# Mutational analysis of an antibody Fv designed against a mycobacterial universal stress protein

The target was a universal stress family protein from Mycobacterium, or possibly one domain of it.

Target sequence: MSVVVGYLAGRVGPSALQLAVRMARTLNTSLRVATIVPKPWLPGSLTQPDYEQWADELAADSAAEAQRYLRKVSDGVEVSYLHHEHRSVSGGLIEVVEEAHAEMLVLGSFPSGRRARVLIGSTADWLLHSSPVPVAISLASTTPTPAG

Starting Fv, with heavy (H:) and light (L:) chains each numbered sequentially: VH: EVQLQESGPSLVKPSQTLSLTCSVTGDSVSRHHWSWIRKFPGNKLEYMGYISYSGGTYYHPSLKSRISITRDTSKNQYYLQLNSVTTEDTATYYCASRNPDVWGAGTTVTVSS VL: DIVLTQSPATLSVTPGDSVSLSCRASQSITLRLHWYQQKSHESPRLLIKYSLLLQSGIPSRFSGSGSGTDFTLSINSVETEDFGMYFCQQSRNLIYTFGGGTKLEIK

Folding the sequences together gives this model.
Amino acid sequence: MSVVVGYLAGRVGPSALQLAVRMARTLNTSLRVATIVPKPWLPGSLTQPDYEQWADELAADSAAEAQRYLRKVSDGVEVSYLHHEHRSVSGGLIEVVEEAHAEMLVLGSFPSGRRARVLIGSTADWLLHSSPVPVAISLASTTPTPAG
Amino acid sequence: EVQLQESGPSLVKPSQTLSLTCSVTGDSVSRHHWSWIRKFPGNKLEYMGYISYSGGTYYHPSLKSRISITRDTSKNQYYLQLNSVTTEDTATYYCASRNPDVWGAGTTVTVSS
Amino acid sequence: DIVLTQSPATLSVTPGDSVSLSCRASQSITLRLHWYQQKSHESPRLLIKYSLLLQSGIPSRFSGSGSGTDFTLSINSVETEDFGMYFCQQSRNLIYTFGGGTKLEIK
Repeated sequence: MSVVVGYLAGRVGPSALQLAVRMARTLNTSLRVATIVPKPWLPGSLTQPDYEQWADELAADSAAEAQRYLRKVSDGVEVSYLHHEHRSVSGGLIEVVEEAHAEMLVLGSFPSGRRARVLIGSTADWLLHSSPVPVAISLASTTPTPAG
Repeated sequence: EVQLQESGPSLVKPSQTLSLTCSVTGDSVSRHHWSWIRKFPGNKLEYMGYISYSGGTYYHPSLKSRISITRDTSKNQYYLQLNSVTTEDTATYYCASRNPDVWGAGTTVTVSS
Repeated sequence: DIVLTQSPATLSVTPGDSVSLSCRASQSITLRLHWYQQKSHESPRLLIKYSLLLQSGIPSRFSGSGSGTDFTLSINSVETEDFGMYFCQQSRNLIYTFGGGTKLEIK
């Protein structure tokens, strides 16, 4: 059993990771940090090897950023980092949740809101209807919490 | 699921050419980069080189004068040719994806008189 | 060429122990370090790519850390199926290179 948190460098702030660690600790379970890499519809000029390298590097950068934020706050929680390719972020997260037999899915807010308002993006809306497990949504902070 | 299988001789005499075949199933040989890797006695691994999806090749500098990696898209195979072998070329040879995350089972080649 | 130095060369442990395997690069390779397991009579198996990314089907007791020049593979509570050789490999520069390996064996 585990808690799954969706994370993508530059798109999801550290508050989602912090919430996910707290949930994993409360549930006495592990944390999986999942980056869903969008599988593009391949135009005629894009090749599979170029996409695969790009996807791996995006996922590695996202995992490294997440690990940096989690370094000081994840004591006592086993954390693993993975990526999954899928045509949609929501579909990819559901597949990760099912494969991991997760107890909970944690999301950050979509960074498209204006001023202090929070907009629930299509990914969060779809997951609230489709997730086989409880979903927690962390609202984005305007100031990232520094490591250390 | 992509699968790789090496085939070729298990014994080659010094000064001869070592030729190995990798048969690819589960995807087209022209859609990915493919490599040859060898493991020497004593567990030392060496990345020998690869052939790109477009047919370009990249070789280990120490092998550049003797190695050739080619492919045949109609047979869905790619090949290793290593010229002028010596006993130091005795190893287990693997075909693999470039990275390499998919490996063949390996074939042991002994170079001996 | 980028040289990868693995230590220790051999690590003898009892099942249930937790262990860490080291790989040091001769120059910065950023996150471009990958870990493989090879058991007797098997081909290598990718465990972790890009220092951190646990591969599908690999147990969560395996984890990786490090960037730049110093990298670690950790196994929490070693199981009997974990014994074998472990190799690191860099993909920062062509041609890719492997470390000399660490043998994990039963005490």

Every structure and every effect on binding reported here came from computation rather than experiment.

## Step 1. H:Y53H and L:T30V

Judged against the starting design, H:Y53H with L:T30V was predicted to confer greatly diminished binding. H:Y53, in CDR-H2, had packed against T47 and P49 of the target (target residues carry no prefix), whereas L:T30, in CDR-L1, had made no stable contact. The variant could not be placed reliably on the target. The smaller, more polar histidine may have covered the proline less well, but the two mutations could not be separated, and neither was kept.

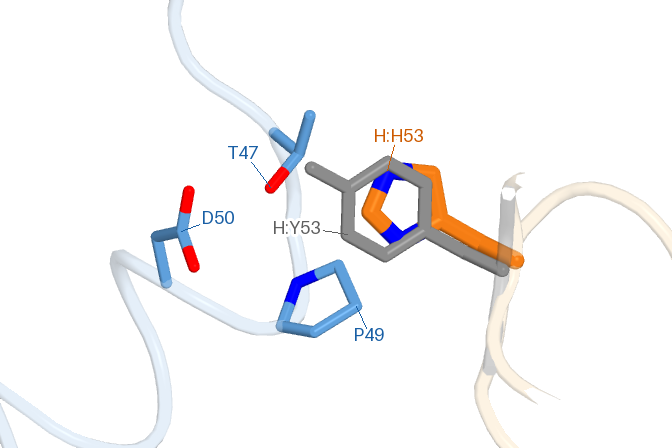
H:Y53H near target T47, P49 and D50, with the variant laid onto the earlier pose, the old side chain in gray, the new in orange and target residues in blue. Throughout, dashed lines are the polar contacts of just the one model drawn; the text goes by what most predictions agree on, which may be fewer bonds.

## Step 2. H:D101S

H:D101S probably made a better binder, according to the prediction. Neither aspartate nor serine at this CDR-H3 position touched the target consistently, and elsewhere L:L53 lost its packing against Y81, so the contacts did not explain the gain. Removing a negative charge may have helped indirectly, since the target surface was acidic. This variant became the best design so far.

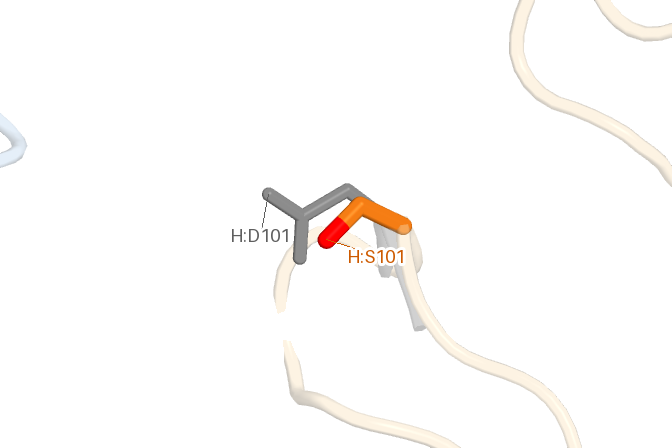
H:D101S, with no target residue close enough to be drawn.

## Step 3. L:R32W and L:S56R

By the model's reckoning, the variant with L:R32W and L:S56R was a much weaker binder than the best design so far. L:R32, in CDR-L1, had formed a salt bridge with E57, and L:S56, in CDR-L2, had just grazed E99. The variant had no dependable pose. Tryptophan could not supply the lost charge, and arginine added considerable bulk near E99; either might have been responsible. Both were discarded.

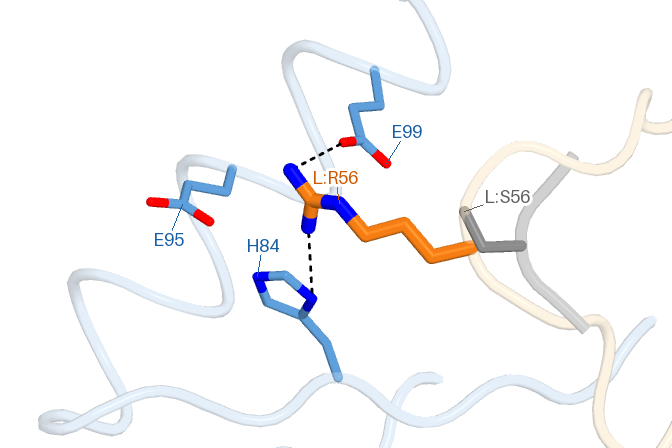
L:S56R with target H84, E95 and E99.

## Step 4. L:N93Q

Relative to the best design so far, L:N93Q conferred diminished predicted binding. The mutation lengthened an amide side chain in CDR-L3 by one methylene group, and neither form made a lasting target contact. L:L53 even regained its packing against Y81, which left the decline unexplained by the contacts. Asparagine was retained.

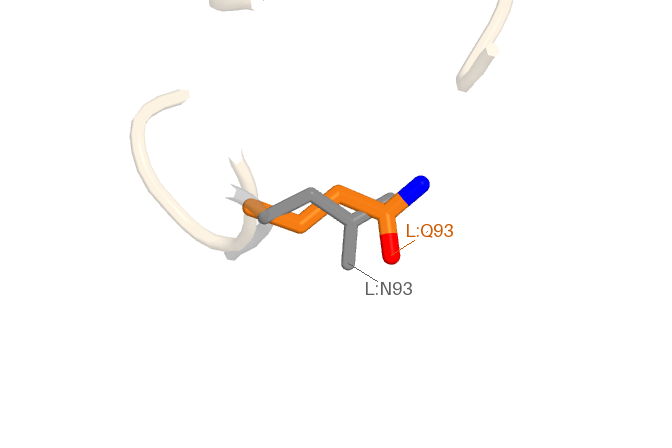
L:N93Q, which had no target residue near enough to show.

## Step 5. L:L31T

The prediction marked L:L31T as probably a far worse binder. L:L31, in CDR-L1, had lain against A60 and A64, one turn apart on a target helix, and with threonine no reliable complex was obtained. Alanines leave a low, nonpolar patch on a helix, which leucine was suited to cover and the shorter, polar threonine presumably was not. Leucine stayed.

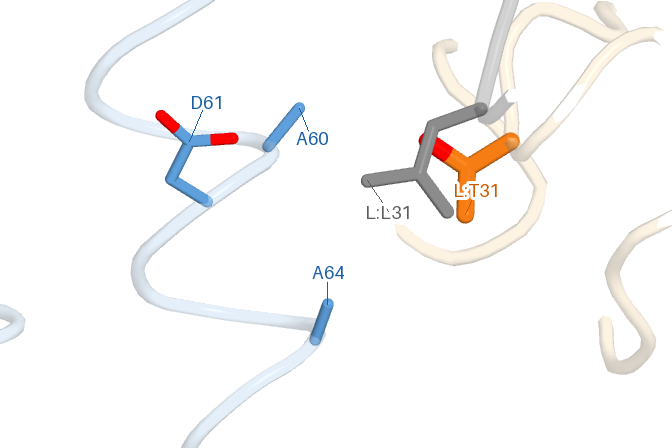
L:L31T with target A60, D61 and A64.

## Step 6. H:H32N and L:N93Q

In the model's estimate, H:H32N combined with L:N93Q gave a weaker binder than the best design so far. H:H32, in CDR-H1, had packed against Q48, but the smaller asparagine only brushed P49. L:Q93, like the asparagine it replaced, made no stable contact. Because L:N93Q had been unfavorable alone, the decline could not be assigned to the lost histidine packing. Neither mutation was carried forward.

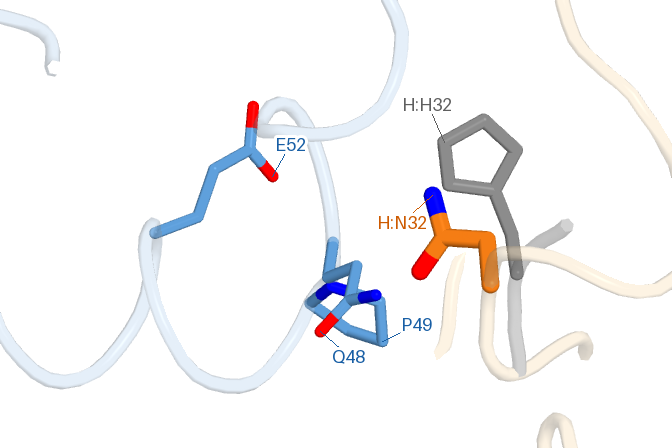
H:H32N with target Q48, P49 and E52.

## Step 7. L:L52K

Compared with the best design so far, L:L52K was expected to confer sharply diminished binding. L:L52, in CDR-L2, had rested on A63 and A64, and the lysine variant found no convincing pose. Although the helix carried several acidic residues, these alanines offered no partner for a charge, and a flexible lysine was probably a poor substitute for compact hydrophobic packing. The mutation was dropped.

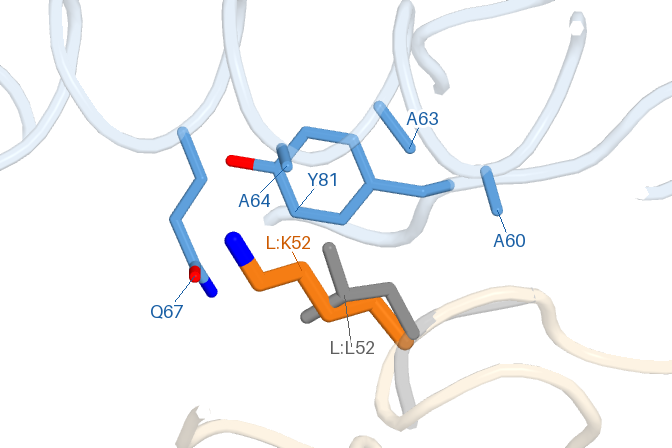
L:L52K, laid onto the earlier pose, with target A60, A63, A64, Q67 and Y81.

## Step 8. L:L31V and L:S56T

L:L31V with L:S56T was probably a much worse binder, as modelled. The original leucine had covered A60 and A64 and the serine had lightly touched E99, but the new contacts were uncertain because the variant could not be positioned reliably. Valine is nonpolar yet shares threonine's short, β-branched shape, so the resemblance to step 5 suggested that L:31 needed reach as well as hydrophobicity. A contribution from L:S56T could not be excluded, and both were set aside.

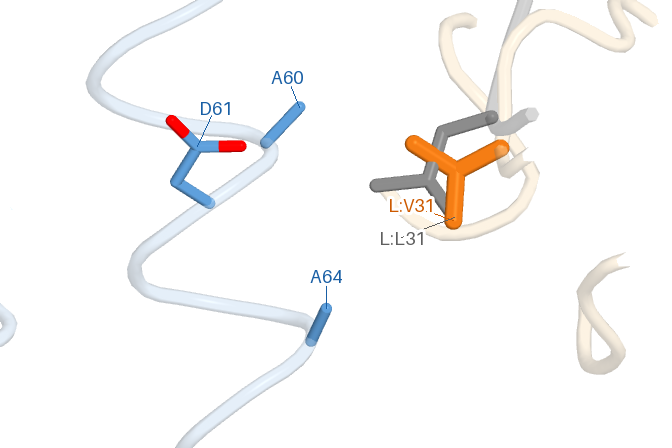
L:L31V with target A60, D61 and A64.

## Step 9. L:L52Y

By the model's account, the L:L52Y variant bound far more weakly than the best design so far. The leucine's packing on A63 and A64 gave way to an uncertain pose. Together with the lysine result, this suggested a closely fitted nonpolar site that accepted neither a long charged chain nor a broad aromatic ring. Leucine was again retained.

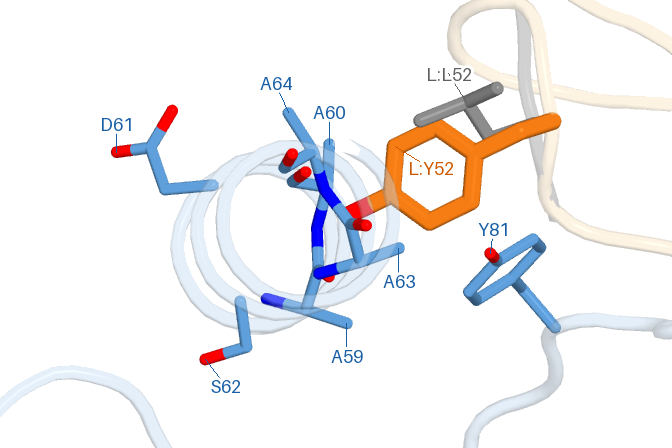
L:L52Y, laid onto the earlier pose, with target A59 through A64 and Y81.

## Step 10. H:Y58E

Measured against the best design so far, H:Y58E was predicted to confer improved binding. This CDR-H2 position had no persistent target contact as either tyrosine or glutamate, so the contacts offered no explanation. The mutation also added a negative charge, which argued against reading step 2 as a general preference for a less acidic binder. It joined H:D101S in the best design so far.

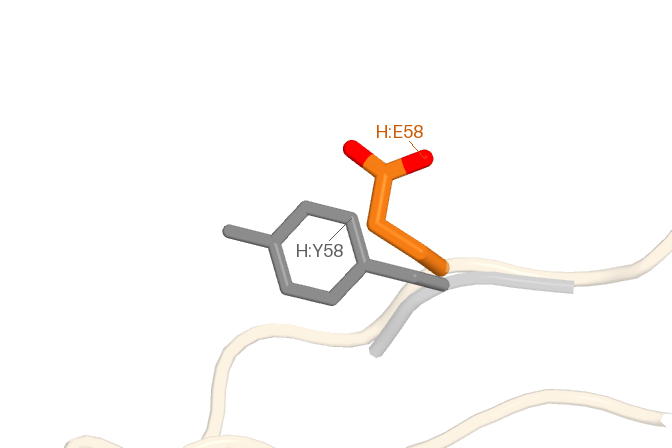
H:Y58E, with no target residue within drawing range.

## Step 11. H:H33D and L:R32K

The computation indicated that H:H33D with L:R32K was probably a better binder. In CDR-H1, H:H33 had been hydrogen-bonded to D50, whereas the aspartate packed against P49 instead. The salt bridge from L:R32 to E57 dwindled to a marginal contact with lysine, although the positive charge remained. Two polar interactions had thus proved dispensable in this combination, but their loss did not explain the gain, and neither mutation could be credited individually. Both were carried forward.

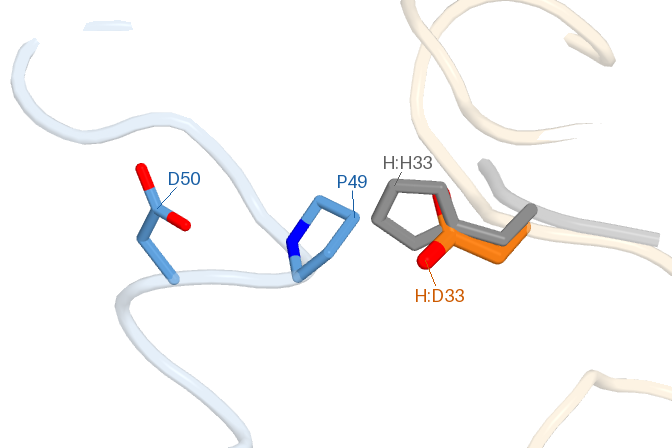
H:H33D with target P49 and D50.

## Step 12. H:Y53N

By the model's reckoning, the H:Y53N variant was about as good a binder as the best design so far. Tyrosine had packed against T47 and P49, while asparagine kept only the P49 contact. The ring and its contact with T47 therefore appeared unnecessary in this background, which cautioned against blaming step 1 simply on a smaller, more polar side chain. With no clear gain, tyrosine was kept.

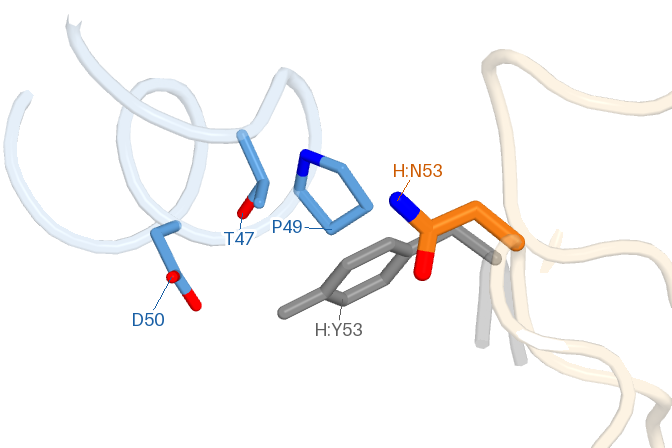
H:Y53N with target T47, P49 and D50.

## Step 13. L:L31F

Set against the best design so far, L:L31F conferred diminished binding in the prediction. Leucine here packed on A60 alone, and phenylalanine reached both A60 and A64, so wider contact did not bring a better result. The decline was milder than with the threonine or valine variants. The series suggested that a long hydrophobic side chain was needed and that leucine fitted the helix better than a rigid ring. The mutation was not adopted.

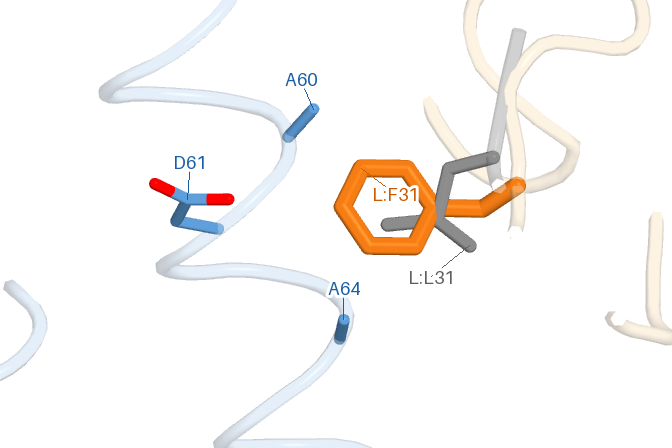
L:L31F with target A60, D61 and A64.

## Step 14. L:K32R and L:L53F

L:K32R with L:L53F was computed to be probably a far worse binder. Arginine restored the salt bridge to E57 that lysine had barely touched. In CDR-L2, L:L53 had packed against A59 and A60 on the helix and Y81 and L82 on a strand; phenylalanine kept these contacts and added A63 and H83. However, L:L52 lost its packing on A64, and L:L54 lost its backbone hydrogen bond to Y81. The larger ring may have displaced the loop, although it was never tested alone. Both mutations were rejected.

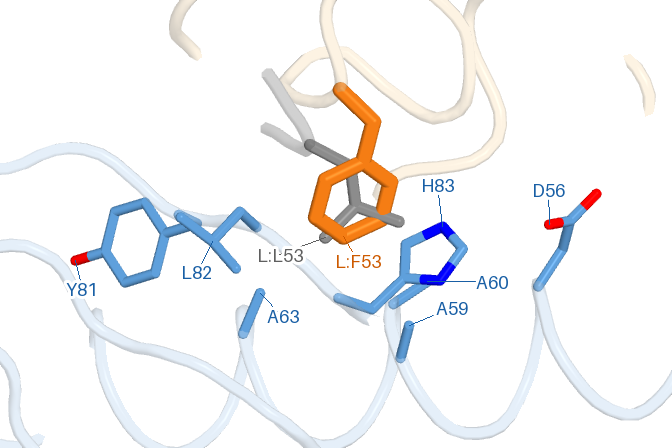
L:L53F with target D56, A59, A60, A63, Y81, L82 and H83.

## The final design and the preferences of the target

The best design overall was that of step 11, carrying H:H33D, H:Y58E, H:D101S and L:R32K. It was predicted to bind far better than the starting design, with a confidently modelled interface.

Final sequence: VH: EVQLQESGPSLVKPSQTLSLTCSVTGDSVSRHDWSWIRKFPGNKLEYMGYISYSGGTEYHPSLKSRISITRDTSKNQYYLQLNSVTTEDTATYYCASRNPSVWGAGTTVTVSS VL: DIVLTQSPATLSVTPGDSVSLSCRASQSITLKLHWYQQKSHESPRLLIKYSLLLQSGIPSRFSGSGSGTDFTLSINSVETEDFGMYFCQQSRNLIYTFGGGTKLEIK

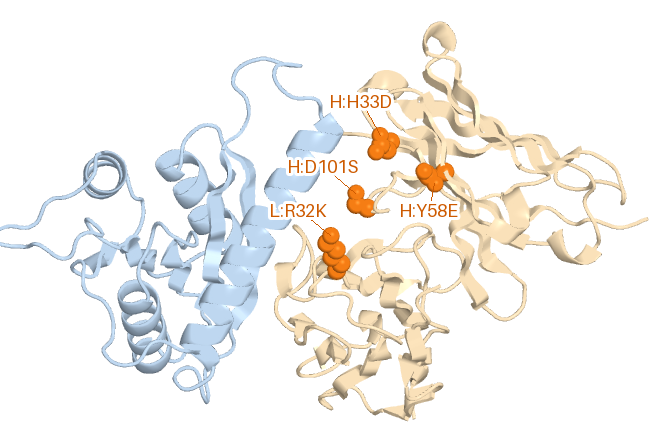
The whole final complex, with the target in pale blue, the binder in pale orange and side chains that differ from the start as orange spheres.

The predictions favored an interface carried mainly by the light chain, with three leucines on the alanine-rich helix face: L:L31 on A60, L:L52 on A63 and A64, and L:L53 spanning A59, A60, Y81 and L82. Beside them, L:Y50 packed against D56, E57 and A60, the framework residue L:K49 formed a salt bridge with D56, and the backbone of L:L54 hydrogen-bonded to that of Y81. L:S56 and L:N76 added hydrogen bonds to E99 and E78. Of these residues, L:K49, L:Y50, L:L54 and L:N76 were never varied, so their importance was inferred from the structure alone.

The heavy chain met P49 through H:D33 and H:Y53, and the latter could also be asparagine. At L:32, the predictions favored lysine in company with H:D33, without a firm salt bridge. Away from the contact surface, they favored H:S101, H:E58 and L:N93, for reasons the contacts did not reveal.

The predictions disfavored short β-branched or aromatic side chains at L:31, lysine or tyrosine at L:52 and, less certainly, extra bulk at L:53. Above all, they favored preserving the close fit of the leucines and the backbone pairing with Y81 over simply adding contacts.